# Antibody replacements at the surface of archaeal eS27

The target was the archaeal small ribosomal subunit protein eS27, and the binder was an antibody Fv. All structures and changes in binding described here were predicted, not measured.

Target: MNMWEKIIPKPKSRFLQVRCPDCGNEQIIFSHAASIVHCNICGAILAEPRGGKAKIKGEIVRVLE

Starting design: VH: EVQLVESGGGLVQPGGSLRLSCAASGFTFSRKPMNWVRQAPGKGLEWVSYISRKGHITYYADSVKGRFTISRDNAKNSLYLQMNSLRAEDTAVYYCARAEFRKEGGVPIFYLEYWGQGTLVTVSS VL: DIVMTQSPLSLPVTPGEPASISCRSSQSLVDDDGNNRLDWYLQKPGQSPQLLIYLASNRFSGVPDRFSGSGSGTDFTLKISRVEAEDVGVYYCMQQATSYTFGQGTRLEIK

Computed backbone of the complex, before any changes:
């Protein structure tokens, strides 16, 4: 990380590891997803976009850097 | 053969309530997400609500949030829509529809392939 | 909320002639993976809606090749190269980028 990156405020968006409550599959979802995200296995809606921070409909098991 | 049969529609006054049912057969109901879609007389289709296969995830159109509740009973192969605080603009034929999820060339697609015959809800004084 | 606007709302056509239906969204329908999340459905008289086109331009299984979809972002078109009698019904575009929203429908009729 260079000096300019330390001065500039970091965006608050994050990648999330989300567990599907219907089938247990875990996948990575962007916290500010701009579109609907479906579970890769069963198709359940895991993220609903809201113009900024998405509504995460599954269980957030971990926040990734 | 996949079959979806809606029931529970009828005439109701504004502010009233109705509960719609959808009986499913010909497939493993508990493995499929389900939807309600409505069509007002002489108007187009409006997606109303969605429920995931085990019921842990629901979705509502803004026009019905806080008034309608989707639910399912997988032991009875049944989908429900509880409609409260009904308004004239809720007048429509209500369809239950099975959502399909699959991948085409690695891209996920999600669509409604199987629909019931619909049940008419009329909200009028 | 995304507004989906179809034009025309009524489309009388002569059999054998081409038809074109426009669908415009108030916001881009490109998802986070770069796919246009716009589908086309046909509701024939007395029948339930059936999927014709998915992801803007892909024909669904069993759909005749006279149907084609095009467009991206906010502007989409469904074309029928030669209209046949069985093509009558109401055509809906539907977005699933941010929610599930149908257009108002375009009624295609034989004149």
């Amino acid at each position: 990380m260079n000096m300019w990156e330390k001065i500039i405020p970091k965006p608050k968006s994050r990648f999330l590891q989300v567990r599907c409550p219907d089938c247990g599959n875990e996948q990575i979802i962007f916290s500010h997803a701009a579109s609907i995200v479906h579970c890769n296995i069963c198709g359940a809606i895991l993220a609903e976009p809201r113009g900024g921070k998405a509504k995460i409909k599954g269980e957030i098991v971990r926040v990734l850097e | 053969e996949v079959q979806l049969v809606e029931s529970g529609g009828g005439l109701v006054q504004p502010g009233g309530s109705l509960r719609l049912s959808c009986a499913a057969s010909g497939f493993t109901f508990s493995r499929k997400p389900m939807n309600w879609v409505r069509q007002a007389p002489g108007k187009g289709l409006e997606w109303v609500s969605y429920i995931s296969r085990k019921g842990h995830i629901t979705y509502y159109a803004d026009s019905v949030k806080g008034r309608f509740t989707i639910s399912r009973d997988n032991a009875k192969n049944s989908l429900y829509l509880q409609m409260n605080s009904l308004r004239a603009e809720d007048t429509a034929v209500y369809y239950c529809a099975r959502a399909e999820f699959r991948k085409e060339g690695g891209v996920p697609i999600f669509y409604l392939e199987y629909w019931g015959q619909g049940t008419l809800v009329t909200v009028s004084s | 909320d995304i507004v989906m606007t179809q034009s025309p709302l009524s489309l009388p056509v002569t059999p054998g002639e081409p038809a074109s239906i426009s669908c415009r969204s108030s916001q881009s329908l490109v998802d986070d993976d770069g796919n246009n999340r716009l589908d086309w459905y046909l509701q024939k008289p007395g029948q339930s809606p059936q999927l014709l086109i998915y992801l803007a331009s892909n024909r669904f299984s069993g759909v005749p090749d006279r149907f084609s979809g095009s467009g991206s972002g906010t502007d989409f078109t469904l074309k029928i190269s030669r209209v046949e009698a069985e093509d009558v019904g109401v055509y809906y575009c539907m977005q699933q980028a941010t929610s599930y929203t149908f257009g108002q429908g375009t009624r295609l009729e034989i004149k």

H: and L: mark the binder's heavy and light chains, each numbered sequentially; numbered residues without a prefix belong to the target. In the starting design, CDR-H2 gathered around Asp22 and extended across Pro21 and Ile45. CDR-H3 laid two phenylalanines against His38, while the light chain met Ala34, Ser35 and Ile36. Each step was built on the current lead and compared with it.

## CDR-H2 and the surface from Asp22 to Ile45

The first step, H:Tyr50 to Leu, was predicted to destabilize the complex greatly. Tyrosine had rested on Ile45 and hydrogen-bonded to its backbone. Leucine, which lacks the hydroxyl, lay against Met3 and Ile7 instead, suggesting a rearranged interface.

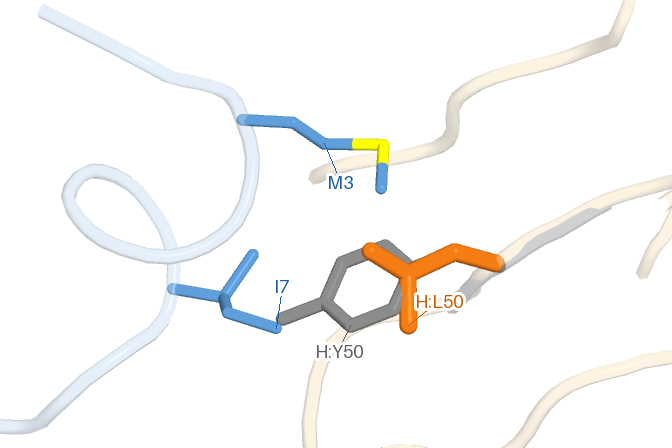
H:Tyr50 to Leu near Met3 and Ile7, with the old binder overlaid on the new pose (old side chain gray, new orange, target blue). Throughout, dashed lines are the polar contacts of just the one model drawn; some don't hold up in repeat predictions, and the text doesn't count them.

Together, H:His56 to Ser, H:Pro108 to Asn and H:Glu113 to Asp came out ahead in the prediction and became the current lead. Serine kept histidine's hydrogen bonds to Pro21 and Asp22, settled against Asp22 and added a backbone bond to it, although H:Arg53 stopped packing there. In CDR-H3, H:Asn108 only grazed His38 and Asn40, and position 113 still made no steady contact. The gain could not be assigned to any one replacement.

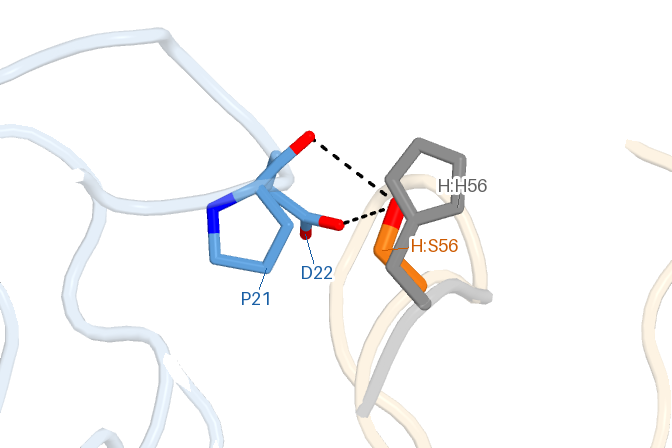
H:His56 to Ser beside Pro21 and Asp22.

With H:Ser52 to Val, the design was expected to be a much weaker binder. Valine touched Asp22 and Ala44 but could not reproduce serine's hydrogen bond to Asp22, and neighboring bonds shifted or disappeared. A greasy, branched side chain probably fitted poorly beside this carboxylate.

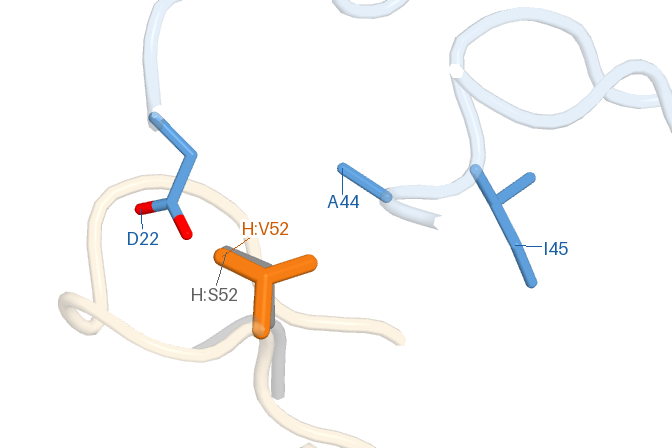
H:Ser52 to Val with Asp22, Ala44 and Ile45.

H:Gly55 to Leu fell behind in the prediction. Neither residue more than brushed Asp22, but adjacent H:Lys54 lost its bond to the Asp22 backbone. The turn may have depended on glycine's conformational freedom.

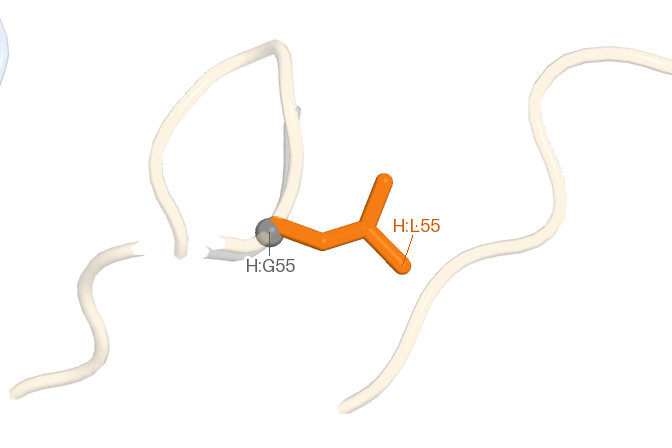
H:Gly55 to Leu, with no target residue near enough to draw.

Combining H:Ser52 to Thr, H:Arg53 to Lys and L:Asp32 to Glu was predicted to destabilize the complex. Threonine retained the bond to Asp22, and lysine preserved arginine's contacts with Asp22 and Cys42. The longer glutamate in CDR-L1, however, lost the hydrogen bonds to Ala34 and Ser35, while H:Ile57 came off Ile45. Either loss might have contributed.

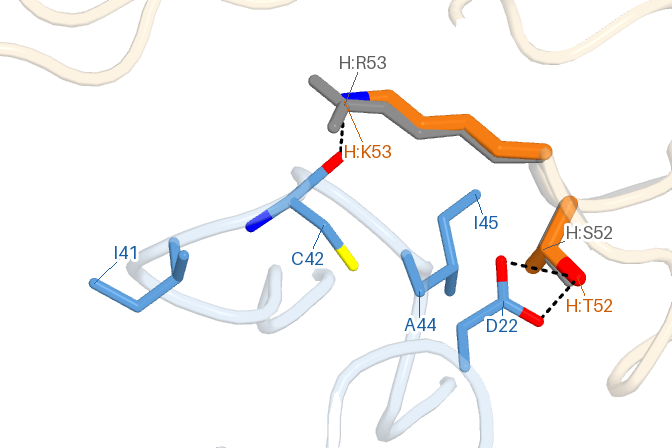
H:Ser52 to Thr and H:Arg53 to Lys near Asp22, Cys42 and Ala44.

A much weaker binder was expected from H:Lys54 to Tyr, H:Ser56 to Glu and L:Ser99 to Gln. Both heavy-chain positions kept their backbone bonds to Asp22 but lost their other hydrogen bonds. Removing a positive charge and adding a negative one beside Asp22 plausibly caused repulsion, though neither was tested alone. Light-chain position 99 remained at the fringe of Ile36 and Glu48.

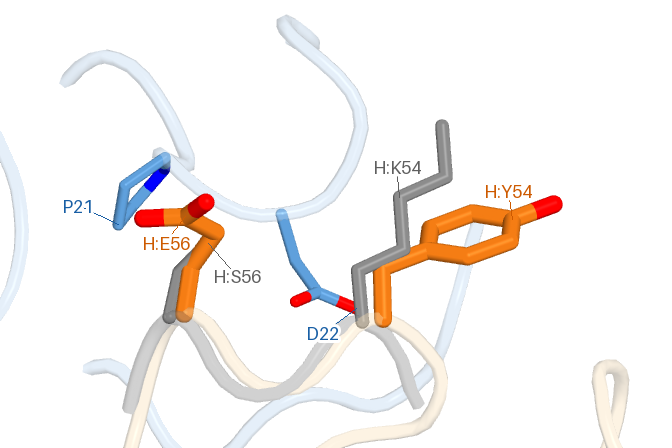
H:Lys54 to Tyr and H:Ser56 to Glu beside Pro21 and Asp22.

H:Ser56 to Phe left predicted binding about level, and the lead was retained. The ring kept contact with Pro21 and Asp22, and the backbone bond survived, but serine's other hydrogen bonds vanished. Those bonds were apparently dispensable, or offset by the larger packing surface.

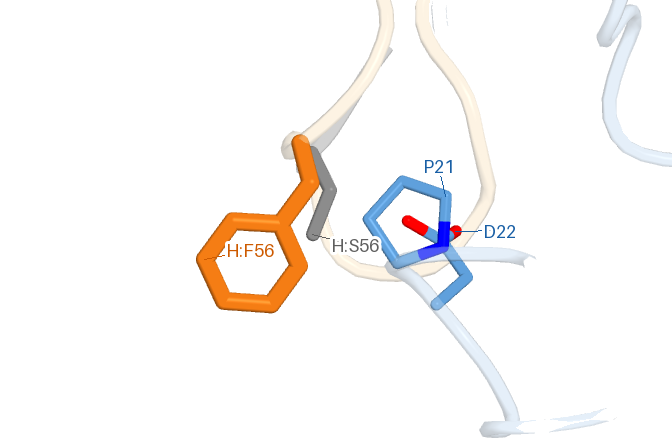
H:Ser56 to Phe against Pro21 and Asp22.

H:Tyr59 to Arg also made little predicted difference and was not adopted. Tyrosine had bonded to the Ile45 backbone and lain against Ile45, Glu48 and Lys57. Arginine gave up that bond and the Lys57 contact but formed a salt bridge with Glu48, seemingly an even trade.

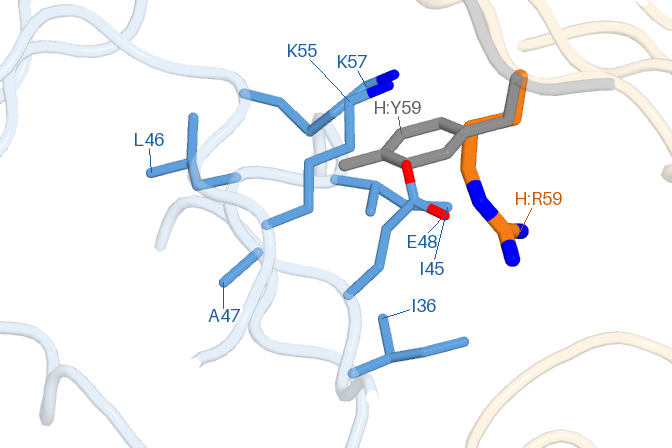
H:Tyr59 to Arg among Ile45, Glu48 and Lys57.

Changing H:Ser52 to Lys came out far behind in the prediction. Serine's bond to Asp22 had no identifiable successor, because the variant could not be placed reliably on the target. Despite its complementary charge, lysine was probably too long for the site.

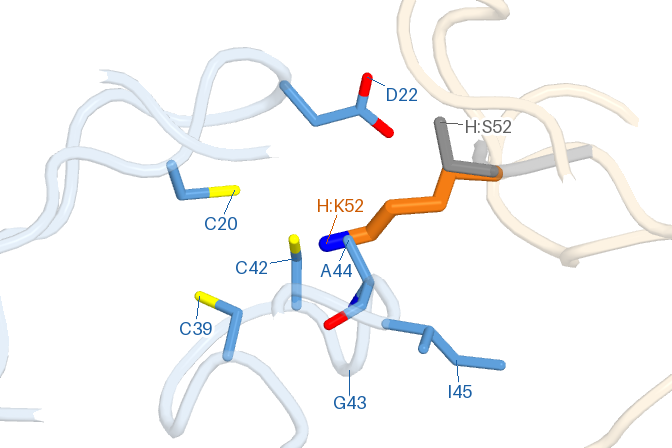
H:Ser52 to Lys, overlaid on the earlier pose, near Asp22, Cys42 and Ala44.

## CDR-L3 and the heavy-chain contacts around Ile45 and His38

L:Tyr100 to Lys had essentially no predicted effect and was set aside. In the current lead, this tyrosine only skimmed Ile45, so there was probably little to lose. Lysine found no steady partner, and H:Phe101 lost its contact with His38.

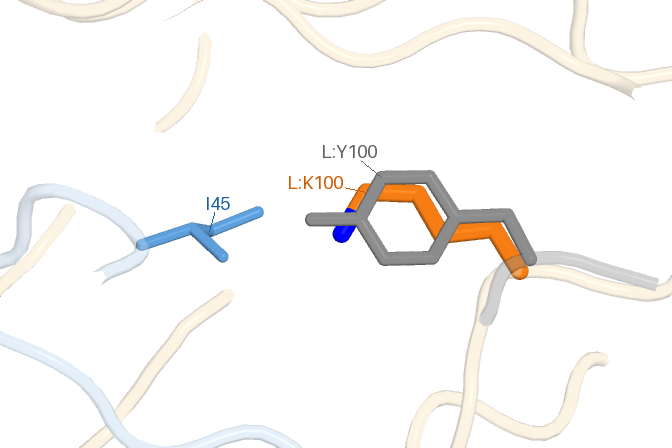
L:Tyr100 to Lys near Ile45.

H:Tyr59 to Lys, H:Phe101 to Leu and L:Tyr100 to Ala were jointly predicted to destabilize the complex severely. Three aromatic rings were removed, including the phenylalanine that had covered His38, Cys42 and Gly43. No dependable pose emerged, so the new contacts and individual effects remained unknown.

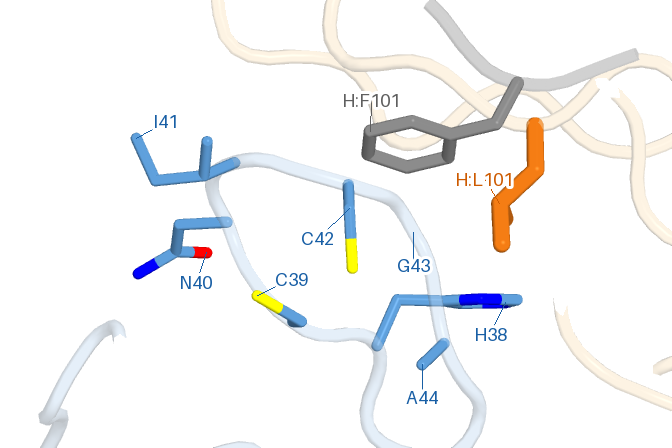
H:Phe101 to Leu, overlaid on the earlier pose, near His38, Cys42 and Gly43.

L:Tyr100 to Phe was predicted to stabilize the complex and was carried forward. Without the hydroxyl, the ring packed against both Ile36 and Ile45, whose nonpolar side chains likely suited a purely hydrophobic partner. The gain came despite L:Asp32 losing its bond to the Ala34 backbone.

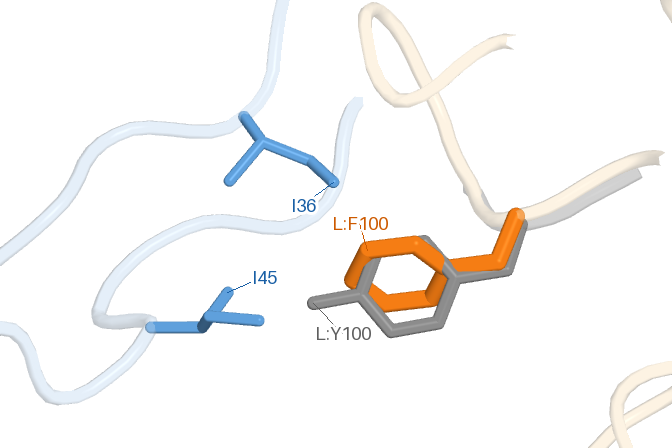
L:Tyr100 to Phe against Ile36 and Ile45.

The combination of H:Ile57 to Lys, H:Tyr59 to Arg and L:Phe100 to Asn was expected to be a far weaker binder. All three outgoing residues had touched Ile45, and the variant's placement was too uncertain to define new contacts. Since arginine alone had been tolerated earlier, the other replacements, or the cumulative loss of hydrophobic cover, were the likelier cause.

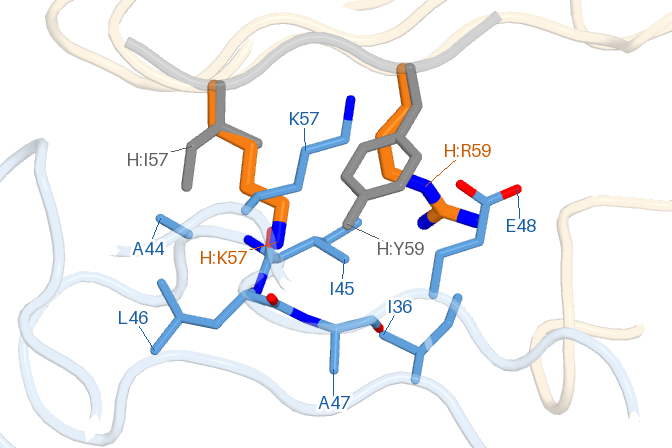
H:Ile57 to Lys and H:Tyr59 to Arg, overlaid on the earlier pose, near Ile45, Glu48 and Lys57.

H:Ser56 to Thr, H:Tyr59 to Lys and H:Phe101 to Leu finished far behind in the prediction. These positions had engaged Asp22, Ile45 and His38, respectively, and again no trustworthy pose was found. The latter two replacements had appeared together in another strongly disfavored variant, casting suspicion on the pair without separating them.

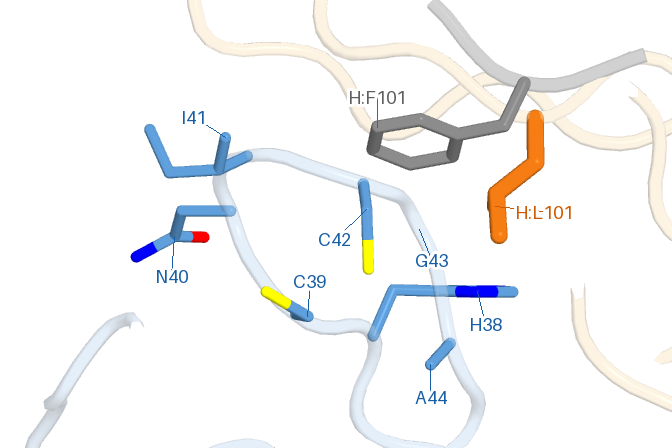
H:Phe101 to Leu, overlaid on the earlier pose, beside the stretch from His38 to Ala44.

## CDR-H1 and CDR-H2 around Gly43 and Asp22

H:Pro33 to Gln was expected to give a stronger binder and became the current lead. Proline had made no steady contact, whereas glutamine reached Gly43, packed against it and hydrogen-bonded to its backbone. Glycine leaves its main chain accessible, which probably suited the long, polar amide. L:Asp32 also regained its bond to Ala34.

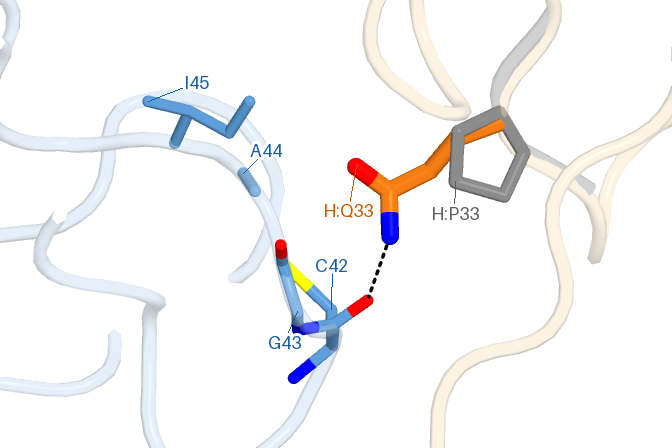
H:Pro33 to Gln beside Cys42, Gly43 and Ala44.

Predicted binding hardly moved with H:Lys54 to Arg, so lysine stayed. Arginine lost the bond to the Asp22 backbone but kept the packing, the bond from its own backbone and a positive charge, which apparently sufficed.

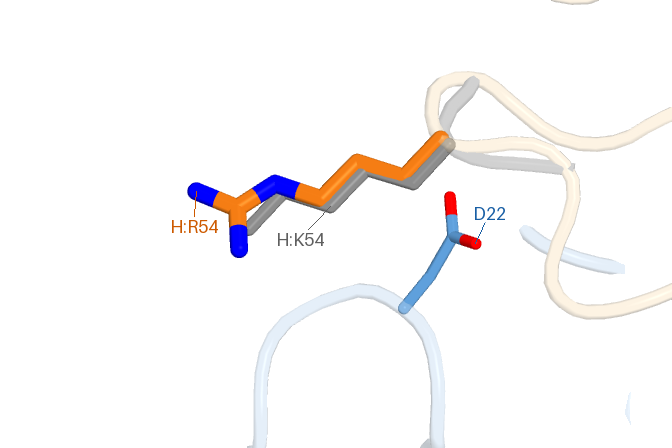
H:Lys54 to Arg beside Asp22.

## The resulting interface

The best design carried H:Gln33, H:Ser56, H:Asn108, H:Asp113 and L:Phe100. It was expected to be a much stronger binder than the starting design, and its interface was modelled with confidence.

Final design: VH: EVQLVESGGGLVQPGGSLRLSCAASGFTFSRKQMNWVRQAPGKGLEWVSYISRKGSITYYADSVKGRFTISRDNAKNSLYLQMNSLRAEDTAVYYCARAEFRKEGGVNIFYLDYWGQGTLVTVSS VL: DIVMTQSPLSLPVTPGEPASISCRSSQSLVDDDGNNRLDWYLQKPGQSPQLLIYLASNRFSGVPDRFSGSGSGTDFTLKISRVEAEDVGVYYCMQQATSFTFGQGTRLEIK

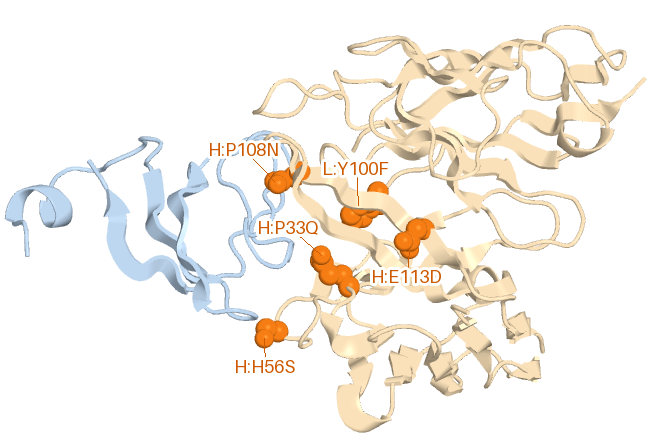
The final complex, with the target pale blue, the binder pale orange and the side chains that differ from the start as orange spheres.

Around Asp22, the predictions favored a small hydroxyl-bearing residue at H:Ser52, glycine at H:Gly55 and a positive side chain at H:Lys54, while H:Ser56 tolerated a ring. Around Ile36 and Ile45, they favored hydrophobic cover from H:Tyr50, H:Ile57 and L:Phe100, with tyrosine or arginine at heavy-chain position 59. The target's exposed backbone offered further anchors, to the H:Tyr50 hydroxyl at Ile45 and the H:Gln33 amide at Gly43. H:Phe101 by His38 and the short L:Asp32 by Ser35 appeared worth keeping, although both were changed only in combinations.

The predictions argued against crowding H:Ser52 or H:Gly55, replacing H:Tyr50 with leucine, stripping several aromatic or hydrophobic contacts at once and, less certainly, adding negative charge beside Asp22.